Fitting a minibinder to a helical TPR surface

The site on this TPR repeat containing domain protein from Acetobacteraceae poses a mixed chemical problem. Its helices display leucine, alanine and valine side chains among arginines and acidic residues, so a binder has to cover nonpolar surface while leaving each nearby charge either a partner or access to water. Everything said here about structure and binding comes from computed predictions rather than measurements.

The target sequence is MLLASAERRLGQLDKATQHITLALQRMPDDAAALLERGIIREQVGDATGAKADWQQVLDLSPDSHEADLARQDLAVLAADPDSP

The starting minibinder, 66 residues long, is MTLEEIAKIIAKAYPASFISARELRRLLKSASGKNKKKIKRDLKHLKYDANKFKEFLKAYKKKNSQ

The predicted pose of the binder on its target:
């Protein structure tokens, strides 16, 4: 997840996707990794997948800093009427 | 991928975060409505990422200075 966040910030979305997928295979309930995959999915146009990942952060870790970020992400997504 | 290779990537992303934050704060000054909300969200994510990069680099440097 940390490597994937860095790769995303450097514009390397293909590598970020690869590494976040591996991280979630090893730790499927990692809230930081789910938050990160949601961001990557939004950037590649998968709004439905992004929403699912951010909702899972809320389900798994509702009082976490990651949940605070996920709530904002979901609120921004809901403000776009073209989202599924 | 080695820890050194990972650290090199994070070391590039960390200073780029300061440049991005400066740009986003500049855009926030004139932003309104939906754009303002999006920029504020992006800044919070950027702060979250930058703190993680900083702590990783700090820990990596400490291990390798011994």
């Amino acid at each position: 997840m940390l490597l994937a966040s860095a790769e995303r910030r450097l514009g390397q979305l293909d590598k970020a996707t690869q590494h976040i997928t591996l991280a979630l295979q090893r730790m499927p309930d990692d809230a930081a990794a789910l938050l990160e995959r949601g961001i990557i999915r939004e950037q590649v146009g998968d709004a439905t997948g992004a929403k699912a990942d951010w909702q899972q952060v809320l389900d798994l870790s509702p009082d976490s800093h990651e949940a605070d970020l996920a709530r904002q992400d979901l609120a921004v997504l809901a403000a776009d009427p073209d989202s599924p | 991928m080695t820890l050194e290779e990972i650290a090199k990537i994070i070391a590039k992303a960390y200073p780029a975060s300061f440049i991005s934050a400066r740009e986003l704060r500049r855009l926030l000054k004139s932003a309104s409505g939906k754009n303002k909300k999006k920029i504020k969200r992006d800044l919070k994510h950027l702060k979250y990422d930058a703190n993680k990069f900083k702590e990783f680099l700090k820990a990596y440097k400490k291990k390798n200075s011994q």

At the outset, the binder's first helix lies against target L2, L3, A6 and L10. Its second helix reaches from target A79 back to L2, with binder R41 pairing with target E42 and D73, and binder D49 with target R8 and R9. Each design is made from, and compared with, the best one so far, which I call the parent sequence.

The first design, K52Y, lowers predicted affinity. The lysine, in the binder's second helix, rests on target L2, whereas the tyrosine only grazes L2 and E66. The ring seems to find no snug seat, and the change is dropped.

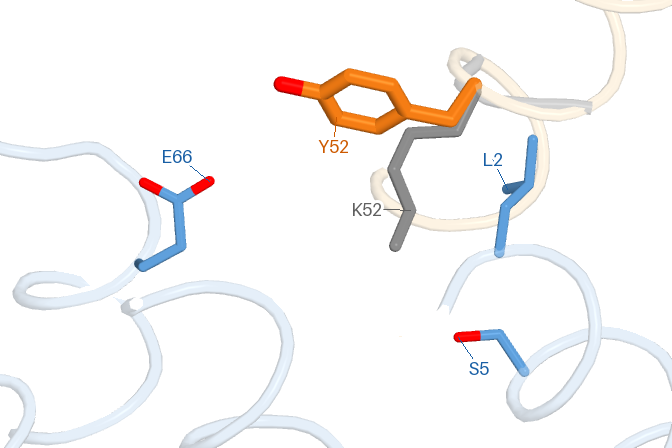
K52Y beside target L2, S5 and E66, with the old side chain in gray, the new one in orange and target residues in blue. Dashes in these pictures mark polar contacts in a single prediction; the text goes by what most predictions agree on, which may be fewer bonds.

What A13G/N35S/N64Q does to predicted binding is reduce it sharply. Binder A13, in the first helix, sits against target A6 and L10, while glycine only skims these and R9. Binder F53 also loses target L2 and S5, although binder I10 and Y14 gain contacts. Positions 35 and 64 have no lasting contact before or after, so I suspect the missing methyl group, but this design cannot isolate it.

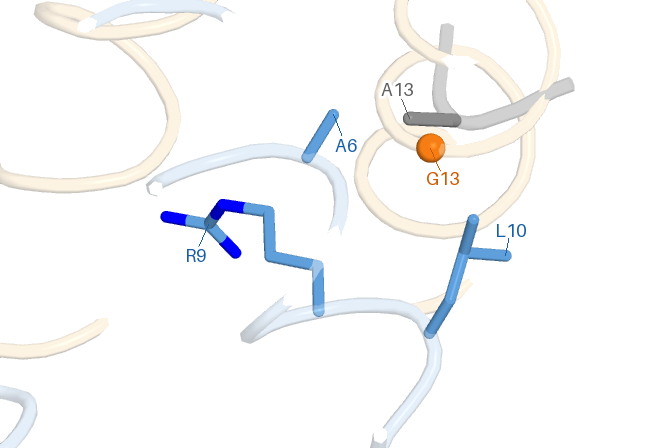
A13G with target A6, R9 and L10.

With K52I in place, the binder is expected to hold the target less well. Isoleucine still lies on target L2, but binder Y48 loses its contact with target L35. Taken with the tyrosine result, this suggests that extra hydrophobicity at position 52 is not in itself useful.

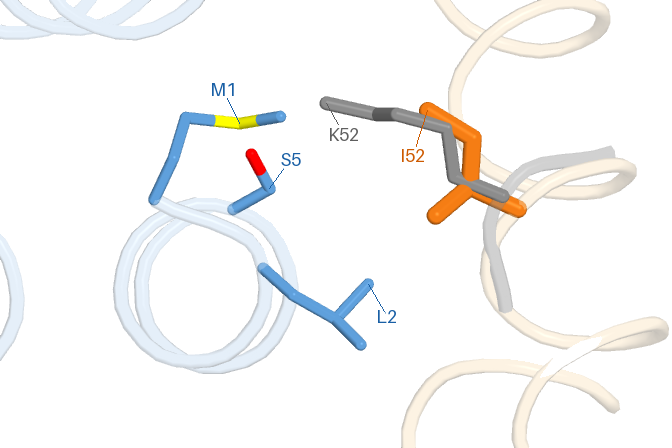
K52I near target M1, L2 and S5.

If the binder takes on S32K, the complex is predicted to form about as readily as before. Neither side chain keeps any hold on the target from this loop position, and the parent sequence stays as it is.

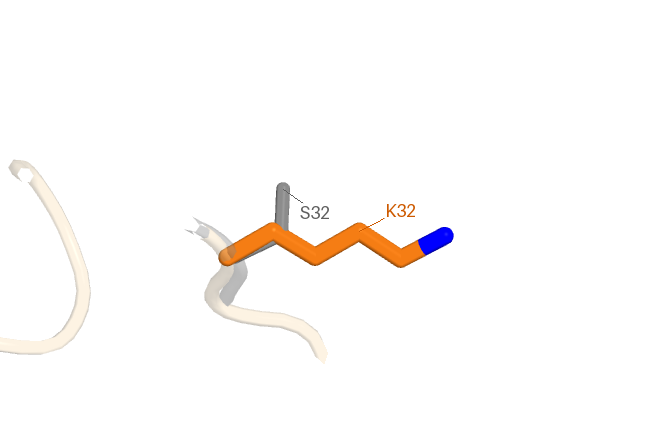
S32K, with no target residue close enough to draw.

Owing to A13S/R41K/L46F, the modelled complex weakens greatly. In the parent sequence, A13 meets target A6 and L10, R41 forms its salt bridges while lying along target Q72 and V76, and L46 leans on target R9. The variant cannot be placed reliably on the target, so its contacts are unknown and no single change can take the blame.

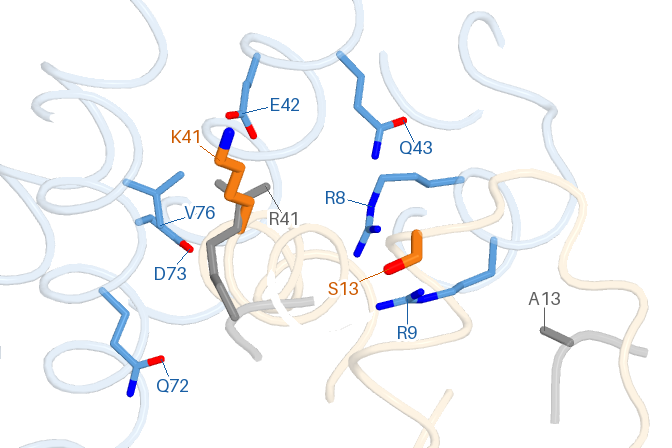
R41K and A13S laid onto the parent's pose, with target R8, R9, E42, Q72, D73 and V76.

For D42Y/H45I/Y48W, predicted affinity is far down. Binder D42 only brushes target R9, but H45 and Y48 cover the patch around target L35 and L69 and hydrogen bond to target D73 and E66, respectively. Isoleucine's side chain cannot hydrogen bond and tryptophan lacks the hydroxyl. Those losses may matter, but the changes come together and the variant has no dependable binding geometry.

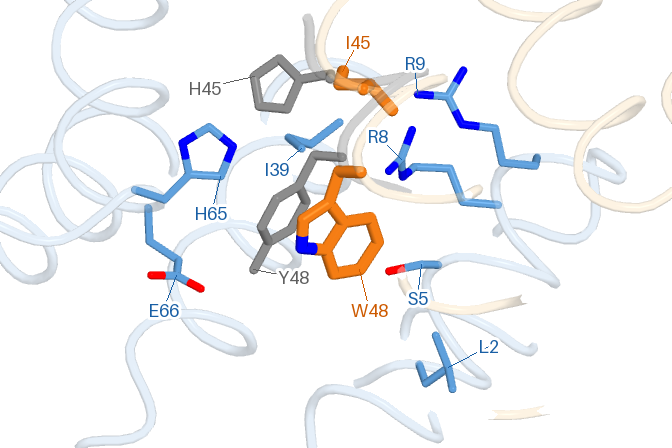
H45I and Y48W laid onto the parent's pose, with target residues including I39, H65 and E66.

The effect of F56L on computed binding is a large reduction. Both side chains reach target L2 from the second helix, so the contacts do not explain it. Perhaps the broader ring covers that leucine better or supports the binder's own fold.

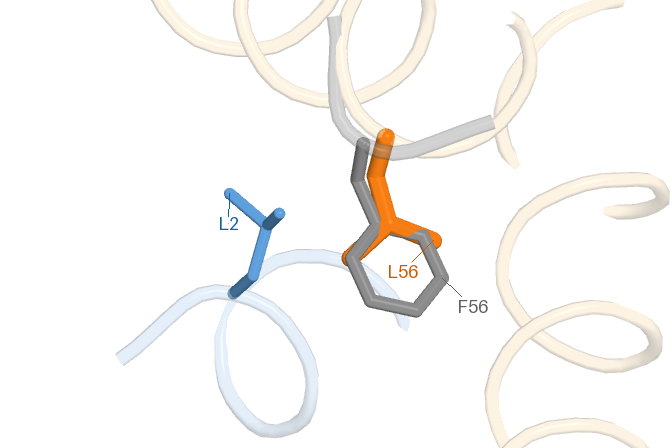
F56L against target L2.

With P15A in place, the binder is predicted to bind far better. Neither residue has a steady contact with the target, so any explanation is indirect. Position 15 lies within the first helix, where proline cannot donate a backbone hydrogen bond, and alanine plausibly steadies the stretch that presents binder A13. This design becomes the parent sequence.

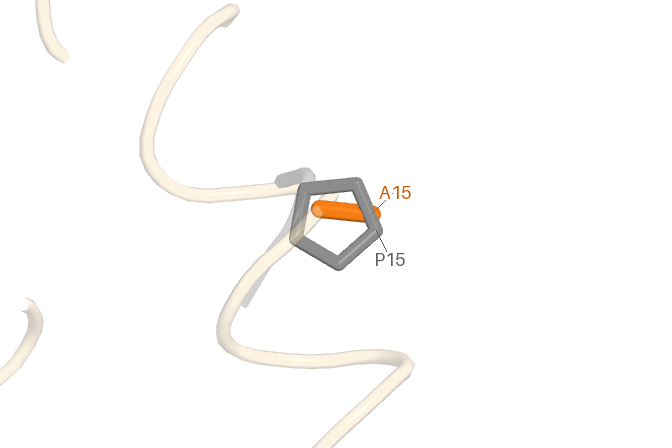
P15A, with no target residue close enough to draw.

If the binder then undergoes A13N, its complex is expected to form much less readily. Asparagine touches target A6 and L10 just as alanine does, but presumably a larger, polar amide is a poor match for that close nonpolar surface.

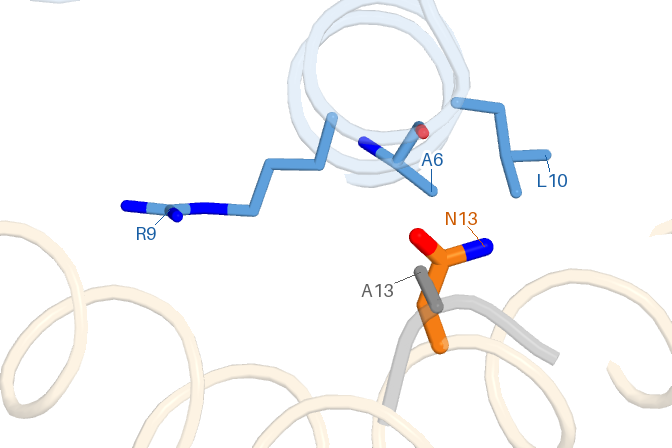
A13N with target A6, R9 and L10.

Owing to S20D/K37M/K52H, the predicted complex strengthens. In the second helix, K37 hardly reaches target V76, whereas methionine settles on A75, V76 and A79, a nonpolar patch suited to its flexible, uncharged chain. Binder position 20 stays out of contact. H52 keeps target L2 but gives up the salt bridge to target E66 that lysine makes in the current parent, and binder H45 loses packing against target L35 and D73. Methionine is the likeliest contributor, though it is never tested alone. All three changes are carried forward.

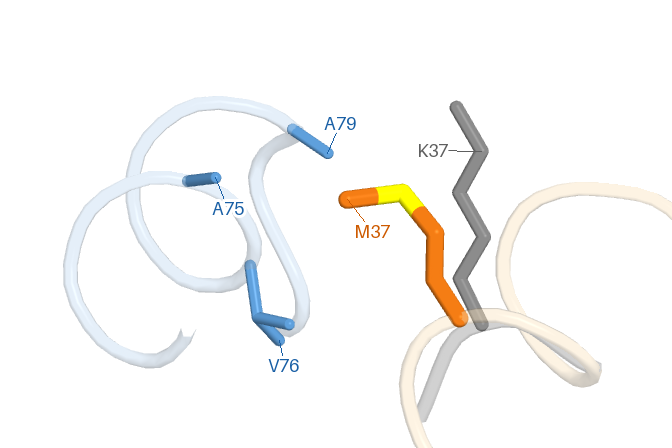
K37M with target A75, V76 and A79.

A13G on its own brings predicted affinity down. Alanine's packing against target A6 and L10 dwindles to a glancing touch, and glycine may also loosen the helix. Since both glycine and asparagine fare worse, a methyl group appears to be about the size this spot accommodates.

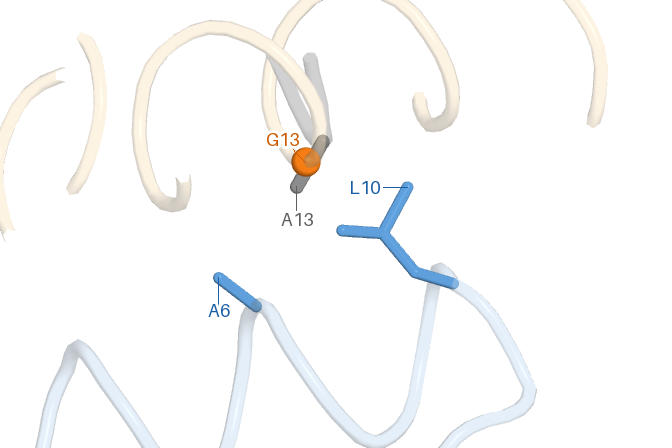
A13G with target A6 and L10.

What K44E does to modelled binding is essentially nothing. Either side chain lies against target Q72 from the second helix, suggesting a contact that cares little about the sign of the charge. The lysine is kept.

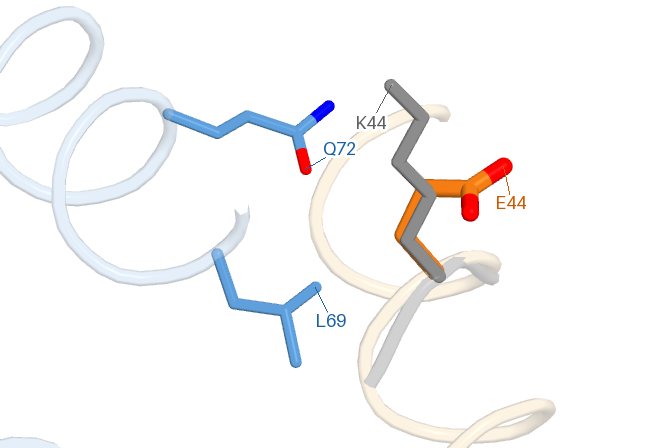
K44E near target L69 and Q72.

With I10F in place, the binder is expected to bind far worse. Isoleucine in the first helix contacts target L2, and phenylalanine extends to L3 and A6 as well. However, binder M1 and I6 lose target L3, and binder F53 loses target L2. The ring seems to win its contacts by crowding out its neighbours.

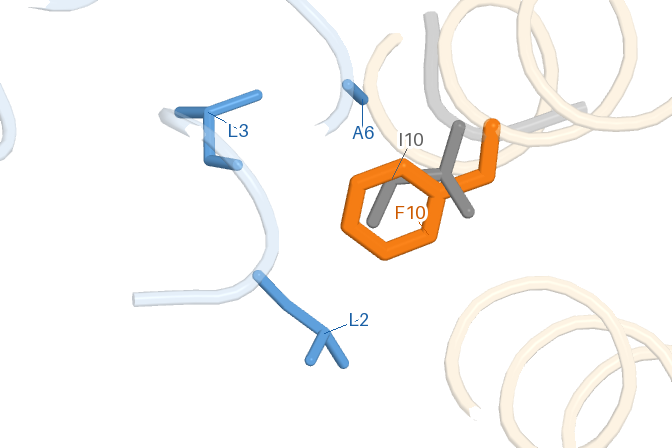
I10F with target L2, L3 and A6.

If the binder acquires K34Y, the complex is predicted to form more readily. Near the start of the second helix, lysine rests only on target A79, while tyrosine spreads over V76, A79 and the loop residues D80 and P81. A flat ring probably suits this helix end well enough to outweigh binder K38 losing target V76. The change joins the parent sequence.

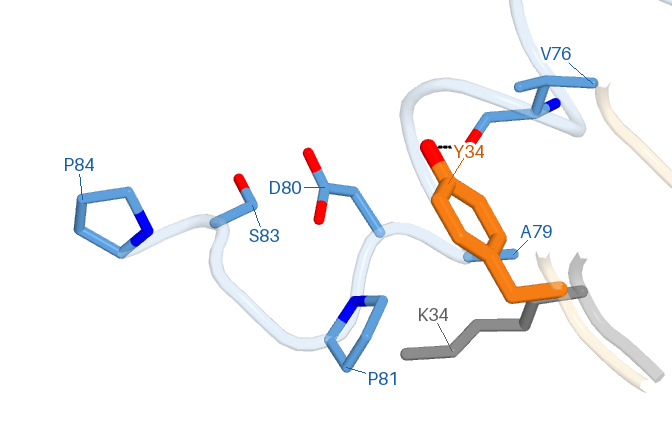
K34Y with target V76, A79, D80 and P81.

After R41Q, the computed complex holds about as well as before. Glutamine loses the salt bridge to target E42, but stays on Q72 and V76 and hydrogen bonds to D73. Binder K38 now pairs with target E42 and touches V76, which may compensate. Elsewhere binder H45 regains packing on target D73, and binder D49 loses packing on target R9. The parent sequence keeps its arginine.

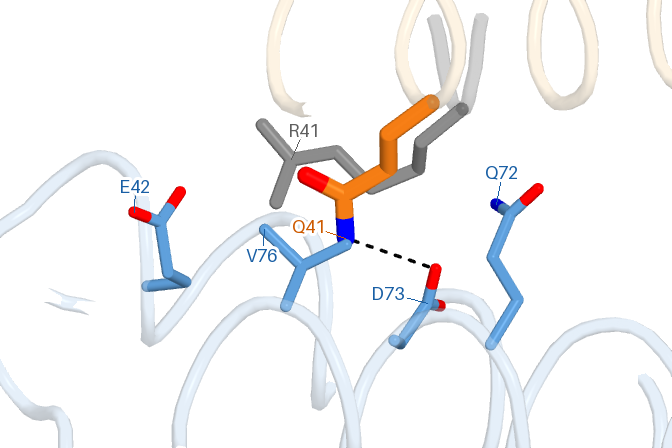
R41Q with target E42, Q72, D73 and V76.

For I9T/I19K/N51K, predicted affinity is flat. Threonine, branched like isoleucine, preserves the first helix's contact with target L3, and binder positions 19 and 51 have no persistent contact in either form. The set is tolerated but not adopted.

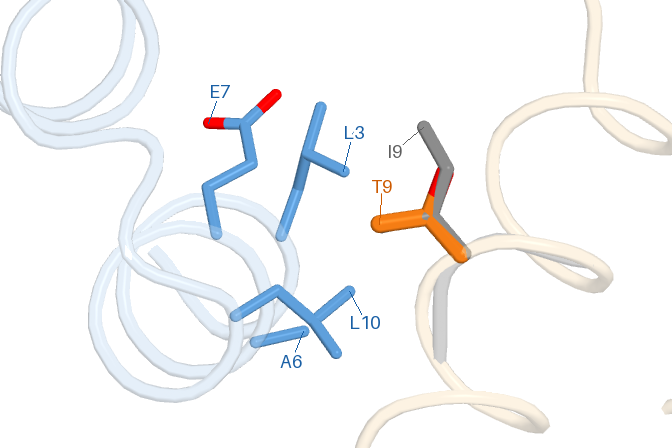
I9T near target L3, A6, E7 and L10.

What F53T does to predicted binding is cut it severely. From the second helix, phenylalanine spans target L2, S5, A6 and R9, whereas threonine scarcely reaches L2. Binder R41 also loses its salt bridge to target E42, and binder D49 its packing on target R9. New contacts from binder I10 and K44 apparently cannot replace the surface that the ring covers.

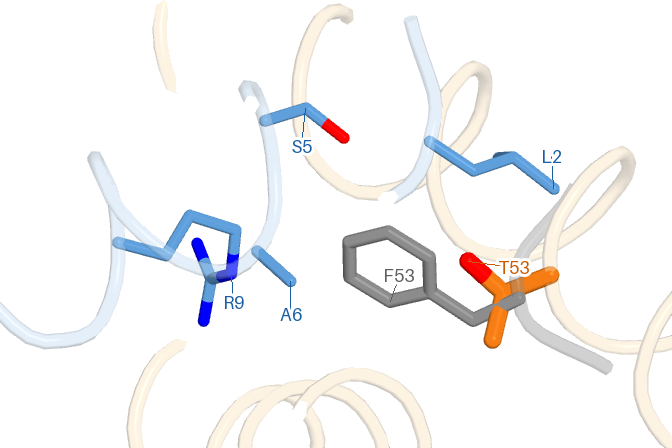
F53T with target L2, S5, A6 and R9.

With K40E in place, the binder is expected to bind about the same. Both side chains merely brush target Q72 from the second helix, so the charge probably faces mostly water. Binder H45 gains packing on target D73 without evident benefit, and the change is left out.

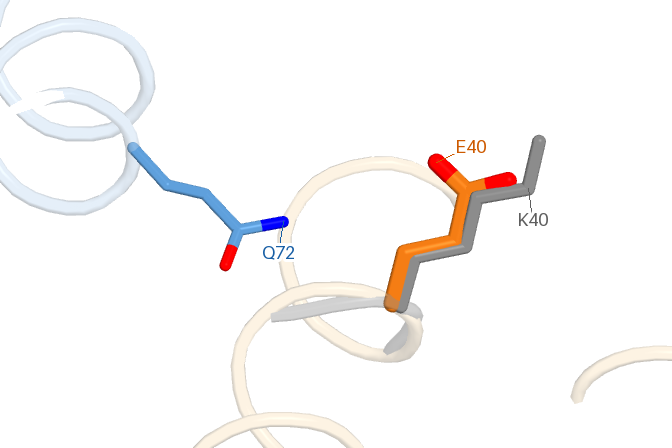
K40E near target Q72.

The best design overall carries P15A/S20D/K34Y/K37M/K52H. It is predicted to bind far better than the start, with a confidently modelled interface.

Its sequence is MTLEEIAKIIAKAYAASFIDARELRRLLKSASGYNKMKIKRDLKHLKYDANHFKEFLKAYKKKNSQ

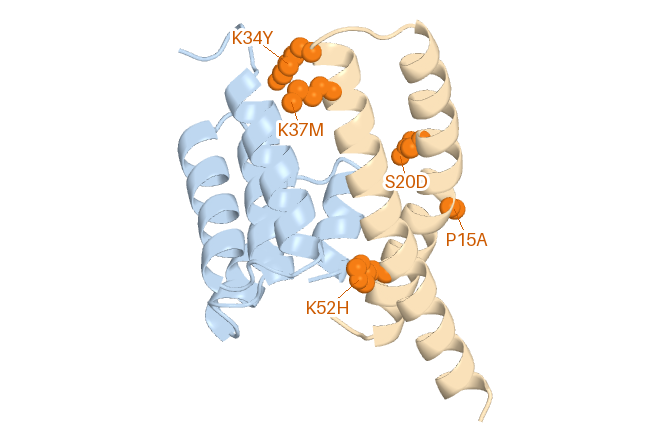
The final complex, with the target in pale blue, the binder in pale orange and side chains that differ from the start as orange spheres.

The predictions favor a binder with well-fitted nonpolar contacts at both ends of the site. Against target L2, L3, A6 and L10, that means alanine at binder position 13, isoleucine rather than phenylalanine at 10, and aromatic rings at 53 and 56. Against target A75, V76, A79 and P81, they favor tyrosine at binder position 34 and probably methionine at 37. Behind the interface, they prefer alanine to proline at binder position 15.

Between those ends, the favored design keeps polar partners: binder H45 for target D73, binder Y48 for target E66, and binder D49 for target R8 and R9, although none is tested alone. Binder position 41 accepts arginine or glutamine, and positions 40 and 44 each take either charge. The predictions argue against shrinking the binder's phenylalanines, adding bulk at 10, putting glycine or asparagine at 13, and placing tyrosine or isoleucine at 52.